User: The target is an SH3 domain-containing protein from leotiomyceta.

Target sequence: MATPGDILVVVHEFQARSPDELTLARGERIELIESDQEFGDGWYLGRNIETNDSGLFPEGTQQPPPPPSC

Starting nanobody, numbered sequentially: QVQLVESGGGSVQAGGSLRLSCAASGNLFSFHRMGWFRQGPGKEREGVASIIVHDGNTYYTDSVKGRFTISQDNAKNTIYLQMNSLKPEDTAMYFCAGRMVVRDPSGQLRLKTYWGRGTQVTVSS

Predicted complex (target, then binder):
Amino acid sequence: MATPGDILVVVHEFQARSPDELTLARGERIELIESDQEFGDGWYLGRNIETNDSGLFPEGTQQPPPPPSC
Amino acid sequence: QVQLVESGGGSVQAGGSLRLSCAASGNLFSFHRMGWFRQGPGKEREGVASIIVHDGNTYYTDSVKGRFTISQDNAKNTIYLQMNSLKPEDTAMYFCAGRMVVRDPSGQLRLKTYWGRGTQVTVSS
């Protein structure tokens, strides 16, 4: 379950189509800022750690990072 | 100040049509999404339709698909909800909403939703 501050890993590419959207490349890490619950159409706000850009991205392009190795 | 003002509500008989308008005080492209929500008596507020402002992609809740159409007029900074084939169960207060990315005083980005005051739609059988 993703919560604000979680680090997510991009699993599907997404190209931003406006200045408020965030471009994602597979394998990049995203810090979740907020989830979008009210509209129900699956958009989140986050910061791309690799590029340091912030913006909106669609649900289903990310997953939690794998657990660290011992 | 961001303001959203709805109009076009009223009473109609079942099978009738209404068109709701929501005028924004500023540029529509400040919003990522705009949409319509409704709240019937004793019910929770629900999403009805939304539009992504920059590309025109739309979403509709299942109960209104094929009957309602959301659209935008960028020159007038206004979105519309065309409601056709109205049913008594569509009776509700309808709210316009717009969602944008804003920067808080600490410099962090946040999501903010702006709401209109609502316009009443009443559909009689």

Advisor: Every structure here is modeled, and every verdict on binding is a prediction from a computed score, not a measurement.

User: In the binder, His32 of CDR1 hydrogen-bonds to the target's Glu21 and rests against Asp20, Trp43 and Leu56, while His54 of CDR2 meets the target's Arg17 and Ser18. What happens with His32 to Thr and His54 to Trp?

Advisor: The variant ranks worse than the starting design, which remains the reference. No reliable pose emerges. Threonine may be too short to replace His32, or tryptophan too bulky at 54.

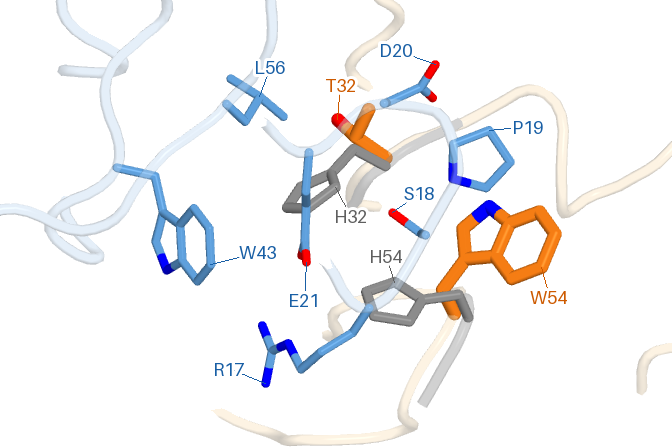
His32 to Thr and His54 to Trp near the target's Arg17, Glu21 and Trp43, with old side chains gray, new ones orange and target residues blue. In every panel, a dashed line is a polar contact in that particular model; the text follows the consensus of the predictions, so the two can differ.

User: What about His54 to Ile with Arg110 to Val? Arg110, in CDR3, lies against the target's Glu34.

Advisor: The ranking is about level, so the reference stays. Ile54 keeps the contact with the target's Arg17, and Val110 only grazes its Glu34 and Leu45. Neither original side chain seems essential.

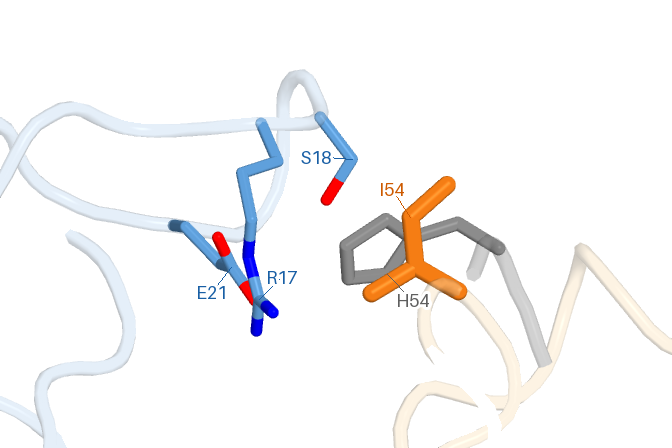
His54 to Ile beside the target's Arg17, Ser18 and Glu21.

User: Suppose the mutations are Arg110 to Tyr and Thr113 to Ile. Thr113, also in CDR3, hydrogen-bonds to the target's Glu38.

Advisor: Again the score shows no real difference, and neither is kept. Tyr110 hardly reaches the target, while Ile113 trades the hydrogen bond for packing against Glu38. The binder's Arg45 and Arg99 gain salt bridges to the target's Glu38 and Asp41, and His54 loses Arg17. The threonine hydroxyl looks dispensable.

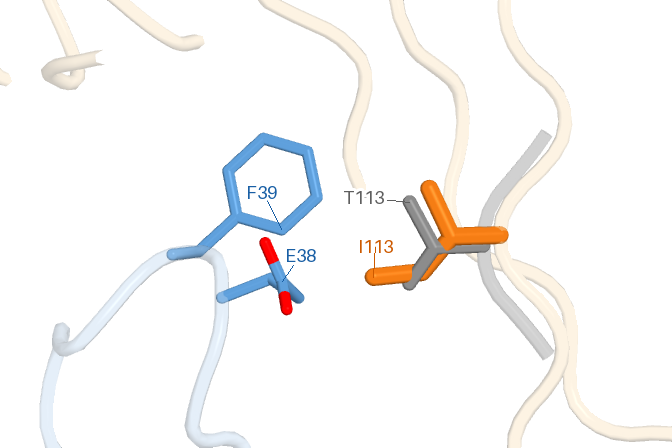
Thr113 to Ile beside the target's Glu38 and Phe39.

User: Arg99 in CDR3 forms salt bridges with the target's Asp36 and Glu38 and leans on its Phe39. How does Arg99 to Glu fare, together with Arg110 to Met?

Advisor: It is inferior by the score, and the model cannot place the binder with confidence. Since position 110 has tolerated other residues, the likelier cause is Glu99, whose negative charge would face an acidic patch.

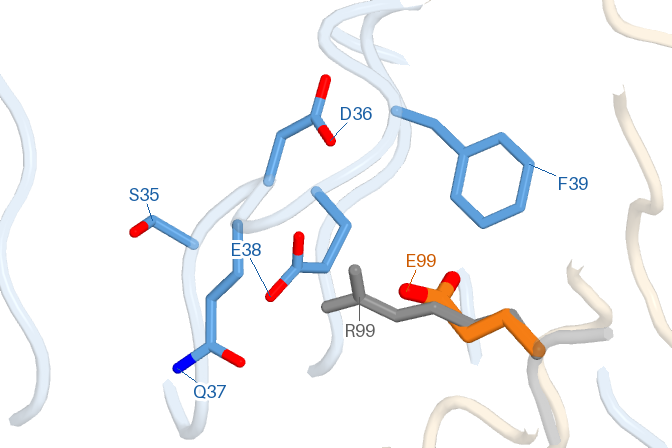
Arg99 to Glu near the target's Asp36, Glu38 and Phe39.

User: And Asn57 to Glu with Thr113 to Val? Asn57, in CDR2, just brushes the target's Arg17, and Thr113 has its hydrogen bond to Glu38.

Advisor: This variant ranks better and becomes the reference, so both mutations carry forward. Glu57 has no stable contact, but Val113 sits against the target's Glu38 and Phe39. The binder's Arg45 and Arg99 form salt bridges with Glu38 and Asp41, and Val101 reaches the target's Asp20. A small nonpolar group plausibly suits the Phe39 ring, though the credit cannot be divided. Those same bridges appeared with Ile113 without a gain, so they alone do not explain it.

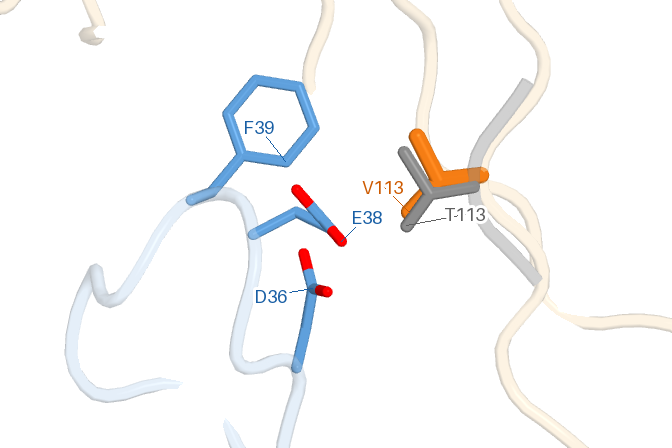
Thr113 to Val beside the target's Asp36, Glu38 and Phe39.

User: What follows from His32 to Tyr and Ser50 to Met? His32 is bonded to the target's Glu21 beside Trp43, and Ser50 in CDR2 touches its Phe39.

Advisor: The result is far inferior to the reference by the score, with no dependable pose. Both replacements are larger, so crowding at either site is possible.

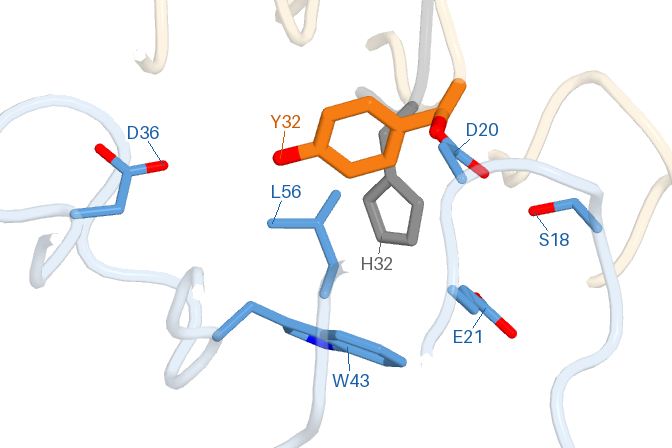
His32 to Tyr among the target's Asp20, Glu21, Trp43 and Leu56.

User: The binder's Gly35, in CDR1, is only marginally in contact with the target's Phe39, and His54 now rests on Ser18. How about Gly35 to Ile and His54 to Gln?

Advisor: That pair ranks far worse, and its placement is uncertain. Position 54 accepted isoleucine earlier, so suspicion leans toward Ile35, which puts a branched side chain where there was none. Glutamine is not cleared, however.

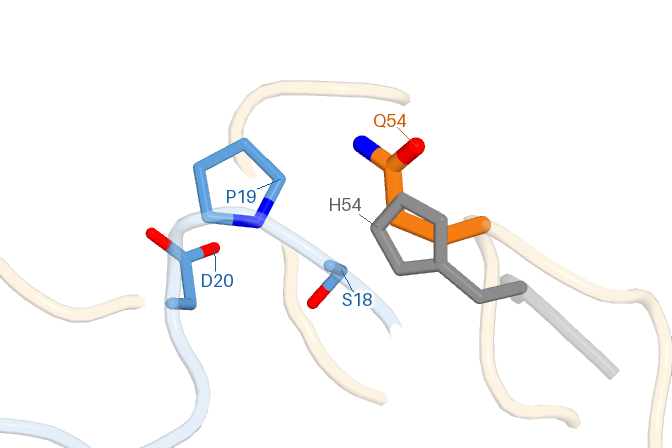
His54 to Gln beside the target's Ser18, Pro19 and Asp20.

User: Ser50 touches the target's Phe39, and Asp55 in CDR2 makes a salt bridge with its Arg17. What do Ser50 to Ala and Asp55 to Ser give?

Advisor: They give a variant that ranks worse. Ala50 has no consistent contact, and Ser55 merely skims Arg17. The binder's Ala97 picks up Phe39, but its Phe37 and Arg45 let go of Glu38. Losing the charge pair with Arg17 is a plausible cost, though it is not isolated.

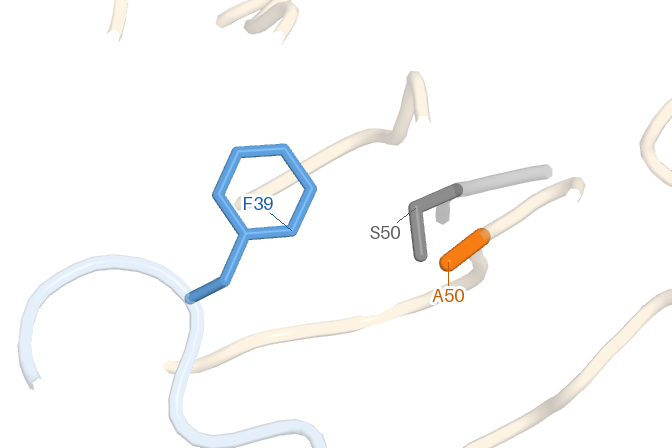
Ser50 to Ala beside the target's Phe39.

User: Phe31 in CDR1 has no lasting contact, and Gly98 in CDR3 only grazes the target's Phe39. What about Phe31 to Leu with Gly98 to Asn?

Advisor: By the score, it is inferior. Leu31 brushes the target's Asp20 and Asn98 still only grazes Phe39. Elsewhere, His32 loses Asp20, the binder's Arg45 loses Glu38, and Leu111 loses the target's Ser35. The mutated residues' own contacts explain little; a change in loop shape is one possibility.

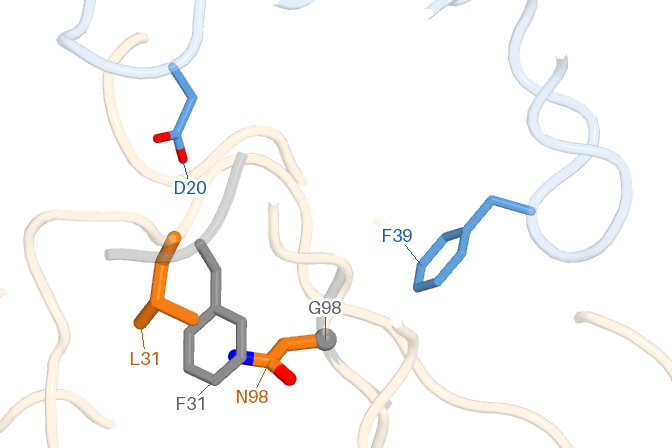
Gly98 to Asn and Phe31 to Leu near the target's Phe39 and Asp20, with the old binder laid onto the new pose.

User: In the reference, Arg99 bridges the target's Asp36 and Asp41 and lies against Phe39, while Arg110 scarcely meets Glu34 and Leu45. What if they change, Arg99 to His and Arg110 to Tyr?

Advisor: The variant ranks worse. His99 hydrogen-bonds to Asp36 and keeps Phe39, but both salt bridges go, and Tyr110 remains peripheral. The binder's Arg33 gains a bridge to Asp36, while Leu111 loses the target's Ser35 and Leu56. A shorter, mostly neutral histidine probably cannot serve both aspartates.

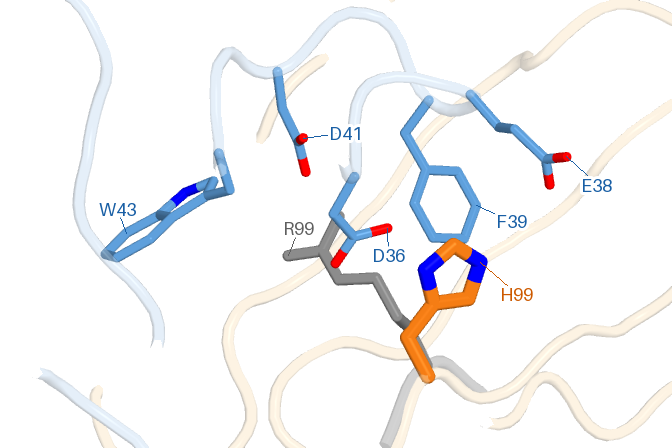
Arg99 to His among the target's Asp36, Phe39 and Asp41.

User: Ser30 in CDR1 makes no regular contact, and Arg110 has only its faint ones. How do Ser30 to Asn and Arg110 to His compare?

Advisor: They come out roughly even with the reference, which stays. Asn30 remains uninvolved and His110 stays marginal. Val101 loses the target's Asp20 and Leu109 loses its Ser54, apparently at little cost. Both mutated positions seem to lie outside the core of the interface.

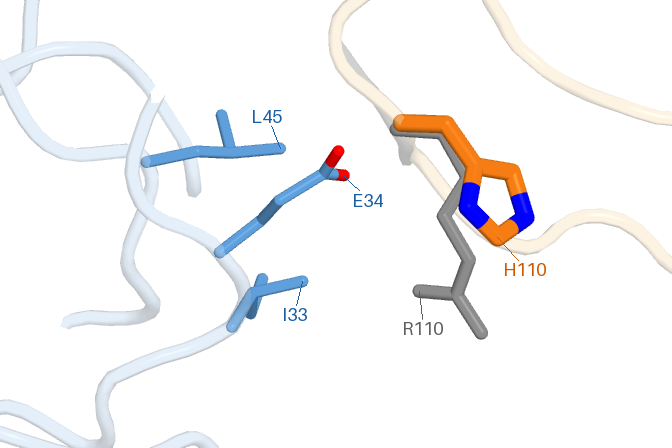
Arg110 to His near the target's Ile33, Glu34 and Leu45.

User: Take Arg99 to Phe with Leu109 to Ile. Arg99 holds the two aspartates, and Leu109 in CDR3 rests on the target's Ser54.

Advisor: This one is inferior by the score. Phe99 lies against Asp36 and Phe39 without any salt bridge, and Ile109 touches the target's Leu45 as well as Ser54. The binder's Arg33 again bridges to Asp36 but leaves Phe39, and Leu111 loses some packing. An aromatic ring seems unable to make up for the missing charge.

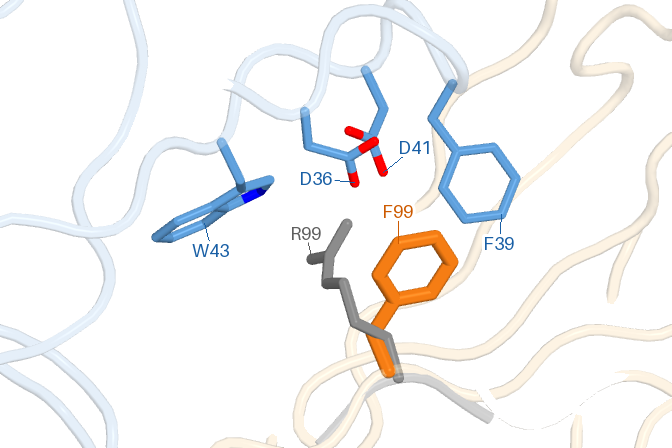
Arg99 to Phe among the target's Asp36, Phe39, Asp41 and Trp43.

User: What about Phe31 to Leu with His32 to Phe? Phe31 has no settled contact, whereas His32 meets the target's Asp20, Glu21, Trp43 and Leu56.

Advisor: It ranks far worse, and no trustworthy pose is found. Leu31 allowed a pose earlier, which points toward Phe32, whose ring cannot hydrogen-bond to Glu21. With threonine and tyrosine also in poorly ranked pairs, histidine's combination of size and polarity may be what this site needs.

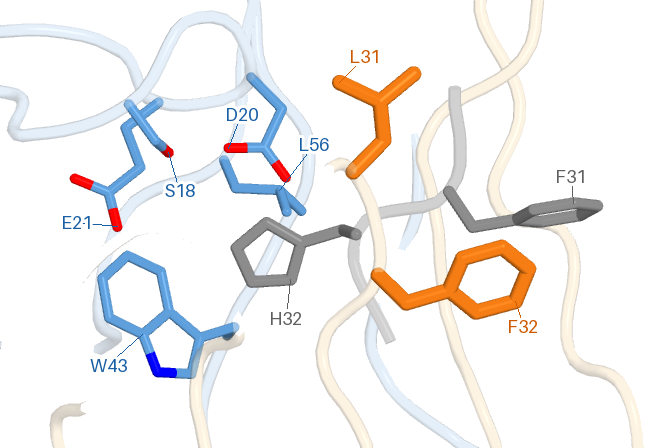
His32 to Phe and Phe31 to Leu near the target's Asp20, Glu21, Trp43 and Leu56.

User: Ile52 in CDR2 sits against the target's Trp43. Leu111 in CDR3 makes a backbone hydrogen bond to the target's Glu34 and contacts Ser35, Asp36, Leu45 and Leu56. What do Ile52 to Tyr and Leu111 to Ile do?

Advisor: The variant is far superior by the score and becomes the reference, with both mutations kept. Tyr52 retains the packing on Trp43 and adds a hydrogen bond to it, while Ile111 preserves leucine's contacts. Glu57 now forms a salt bridge with the target's Arg17, Ala97 reaches Phe39 and Arg99 reaches Trp43. In exchange, the binder's Phe37 and Arg45 lose Glu38, and Ser50 loses Phe39. A ring with a polar tip plausibly suits tryptophan, but Ile111 may also contribute through a better fit.

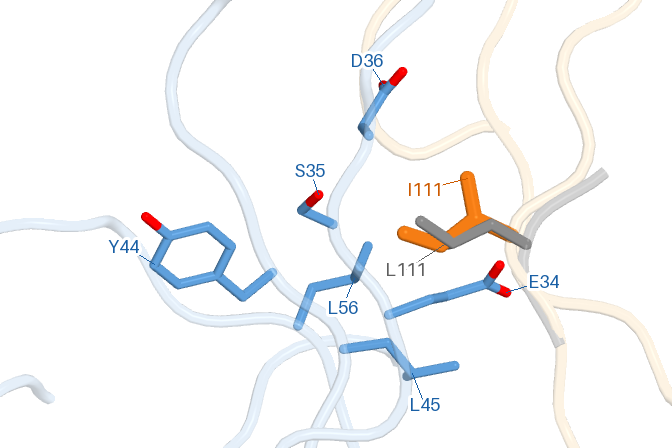
Leu111 to Ile among the target's Glu34, Ser35, Asp36, Leu45 and Leu56.

User: With Tyr52 bonded to the target's Trp43 and Gly98 still grazing Phe39, how do Tyr52 to Ser and Gly98 to Gln fare?

Advisor: They rank far worse than the new reference. Ser52 loses Trp43 and only skims the target's Arg17, while Gln98 adds no firm contact. The binder's Arg33 also loses its packing against Asp41. Serine is probably too short to reach Trp43, though replacing the glycine may hurt too.

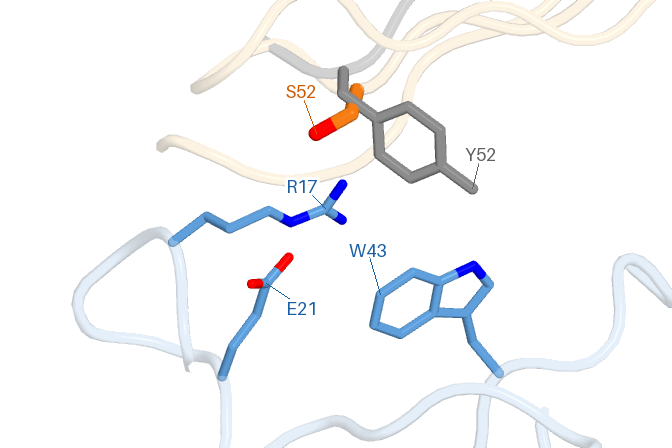
Tyr52 to Ser near the target's Arg17, Glu21 and Trp43.

User: The binder's Arg33, in CDR1, touches the target's Phe39 and bridges to Asp41. Arg99 bridges to Asp36 and Asp41 and meets Phe39 and Trp43. What about Arg33 to Val and Arg99 to Met?

Advisor: By the score, that is far inferior. Val33 keeps Phe39, and Met99 keeps Asp36, Phe39 and Trp43, but the salt bridges vanish. His32 also switches its hydrogen bond from the target's Glu21 to Asp20. Since much of the packing survives, the lost positive charge is the likely cause.

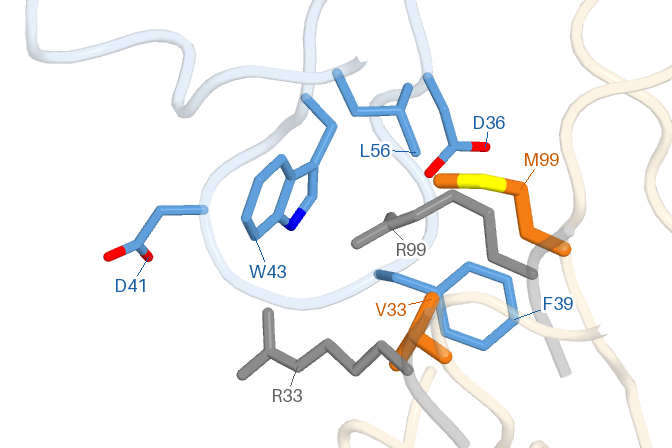
Arg99 to Met and Arg33 to Val near the target's Asp36, Phe39, Asp41 and Trp43.

User: Gly98 has its light touch on the target's Phe39, and Val101 in CDR3 lies against its Leu45 and Leu56. What happens with Gly98 to Ser and Val101 to Thr?

Advisor: The variant ranks worse, so the reference stands. Ser98 still only brushes Phe39, and Thr101 keeps Leu56 but loses Leu45. Tyr52 leaves Trp43 for the target's Arg17 and Ser18, and the binder's Arg33 comes close to the like-charged Arg17. A hydroxyl may suit the leucine patch poorly, or a side chain at 98 may shift the loops.

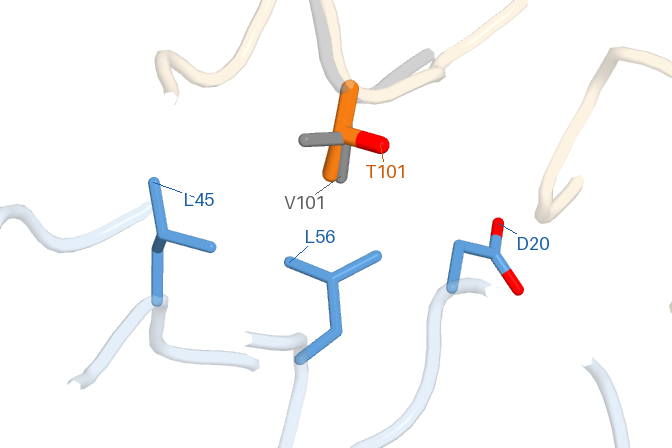
Val101 to Thr near the target's Asp20, Leu45 and Leu56.

User: Which design is best overall, and what does this target want from a binder?

Advisor: The best carries Ile52 to Tyr, Asn57 to Glu, Leu111 to Ile and Thr113 to Val. It ranks far better than the start, and its predicted interface is confident.

Final sequence: QVQLVESGGGSVQAGGSLRLSCAASGNLFSFHRMGWFRQGPGKEREGVASIYVHDGETYYTDSVKGRFTISQDNAKNTIYLQMNSLKPEDTAMYFCAGRMVVRDPSGQLRIKVYWGRGTQVTVSS

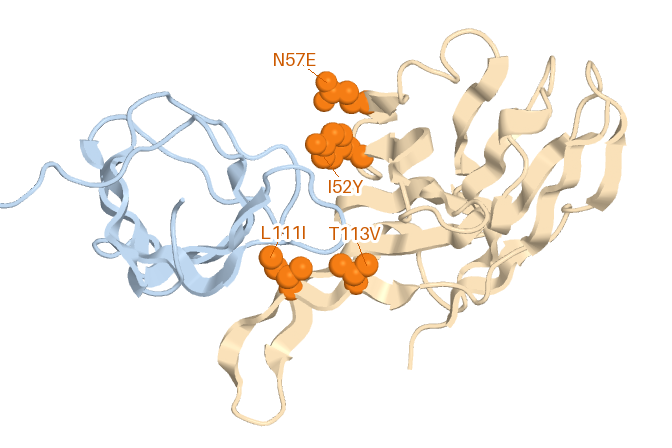
The whole final complex, with the target pale blue, the binder pale orange and side chains that differ from the start as orange spheres.

The predictions favor arginines at binder positions 33 and 99, facing the target's Asp36 and Asp41, and acidic residues at 55 and 57, facing its Arg17. Around the target's Trp43, they favor Tyr52 and His32, the latter hydrogen-bonded to Glu21.

They also favor nonpolar side chains in CDR3: Val101 and Ile111 on the target's Leu45 and Leu56, with the backbone of 111 bonded to Glu34, and Val113 by Phe39, which the binder's Phe37 and Ala97 also cover. Binder position 110 appears permissive, as may be 30.

The changes to avoid are removing or reversing the charge at binder position 99, replacing His32, shrinking Tyr52, and adding side chains at Gly35 or Gly98. Because every mutation comes paired with another, these preferences are inferences from the predicted pattern.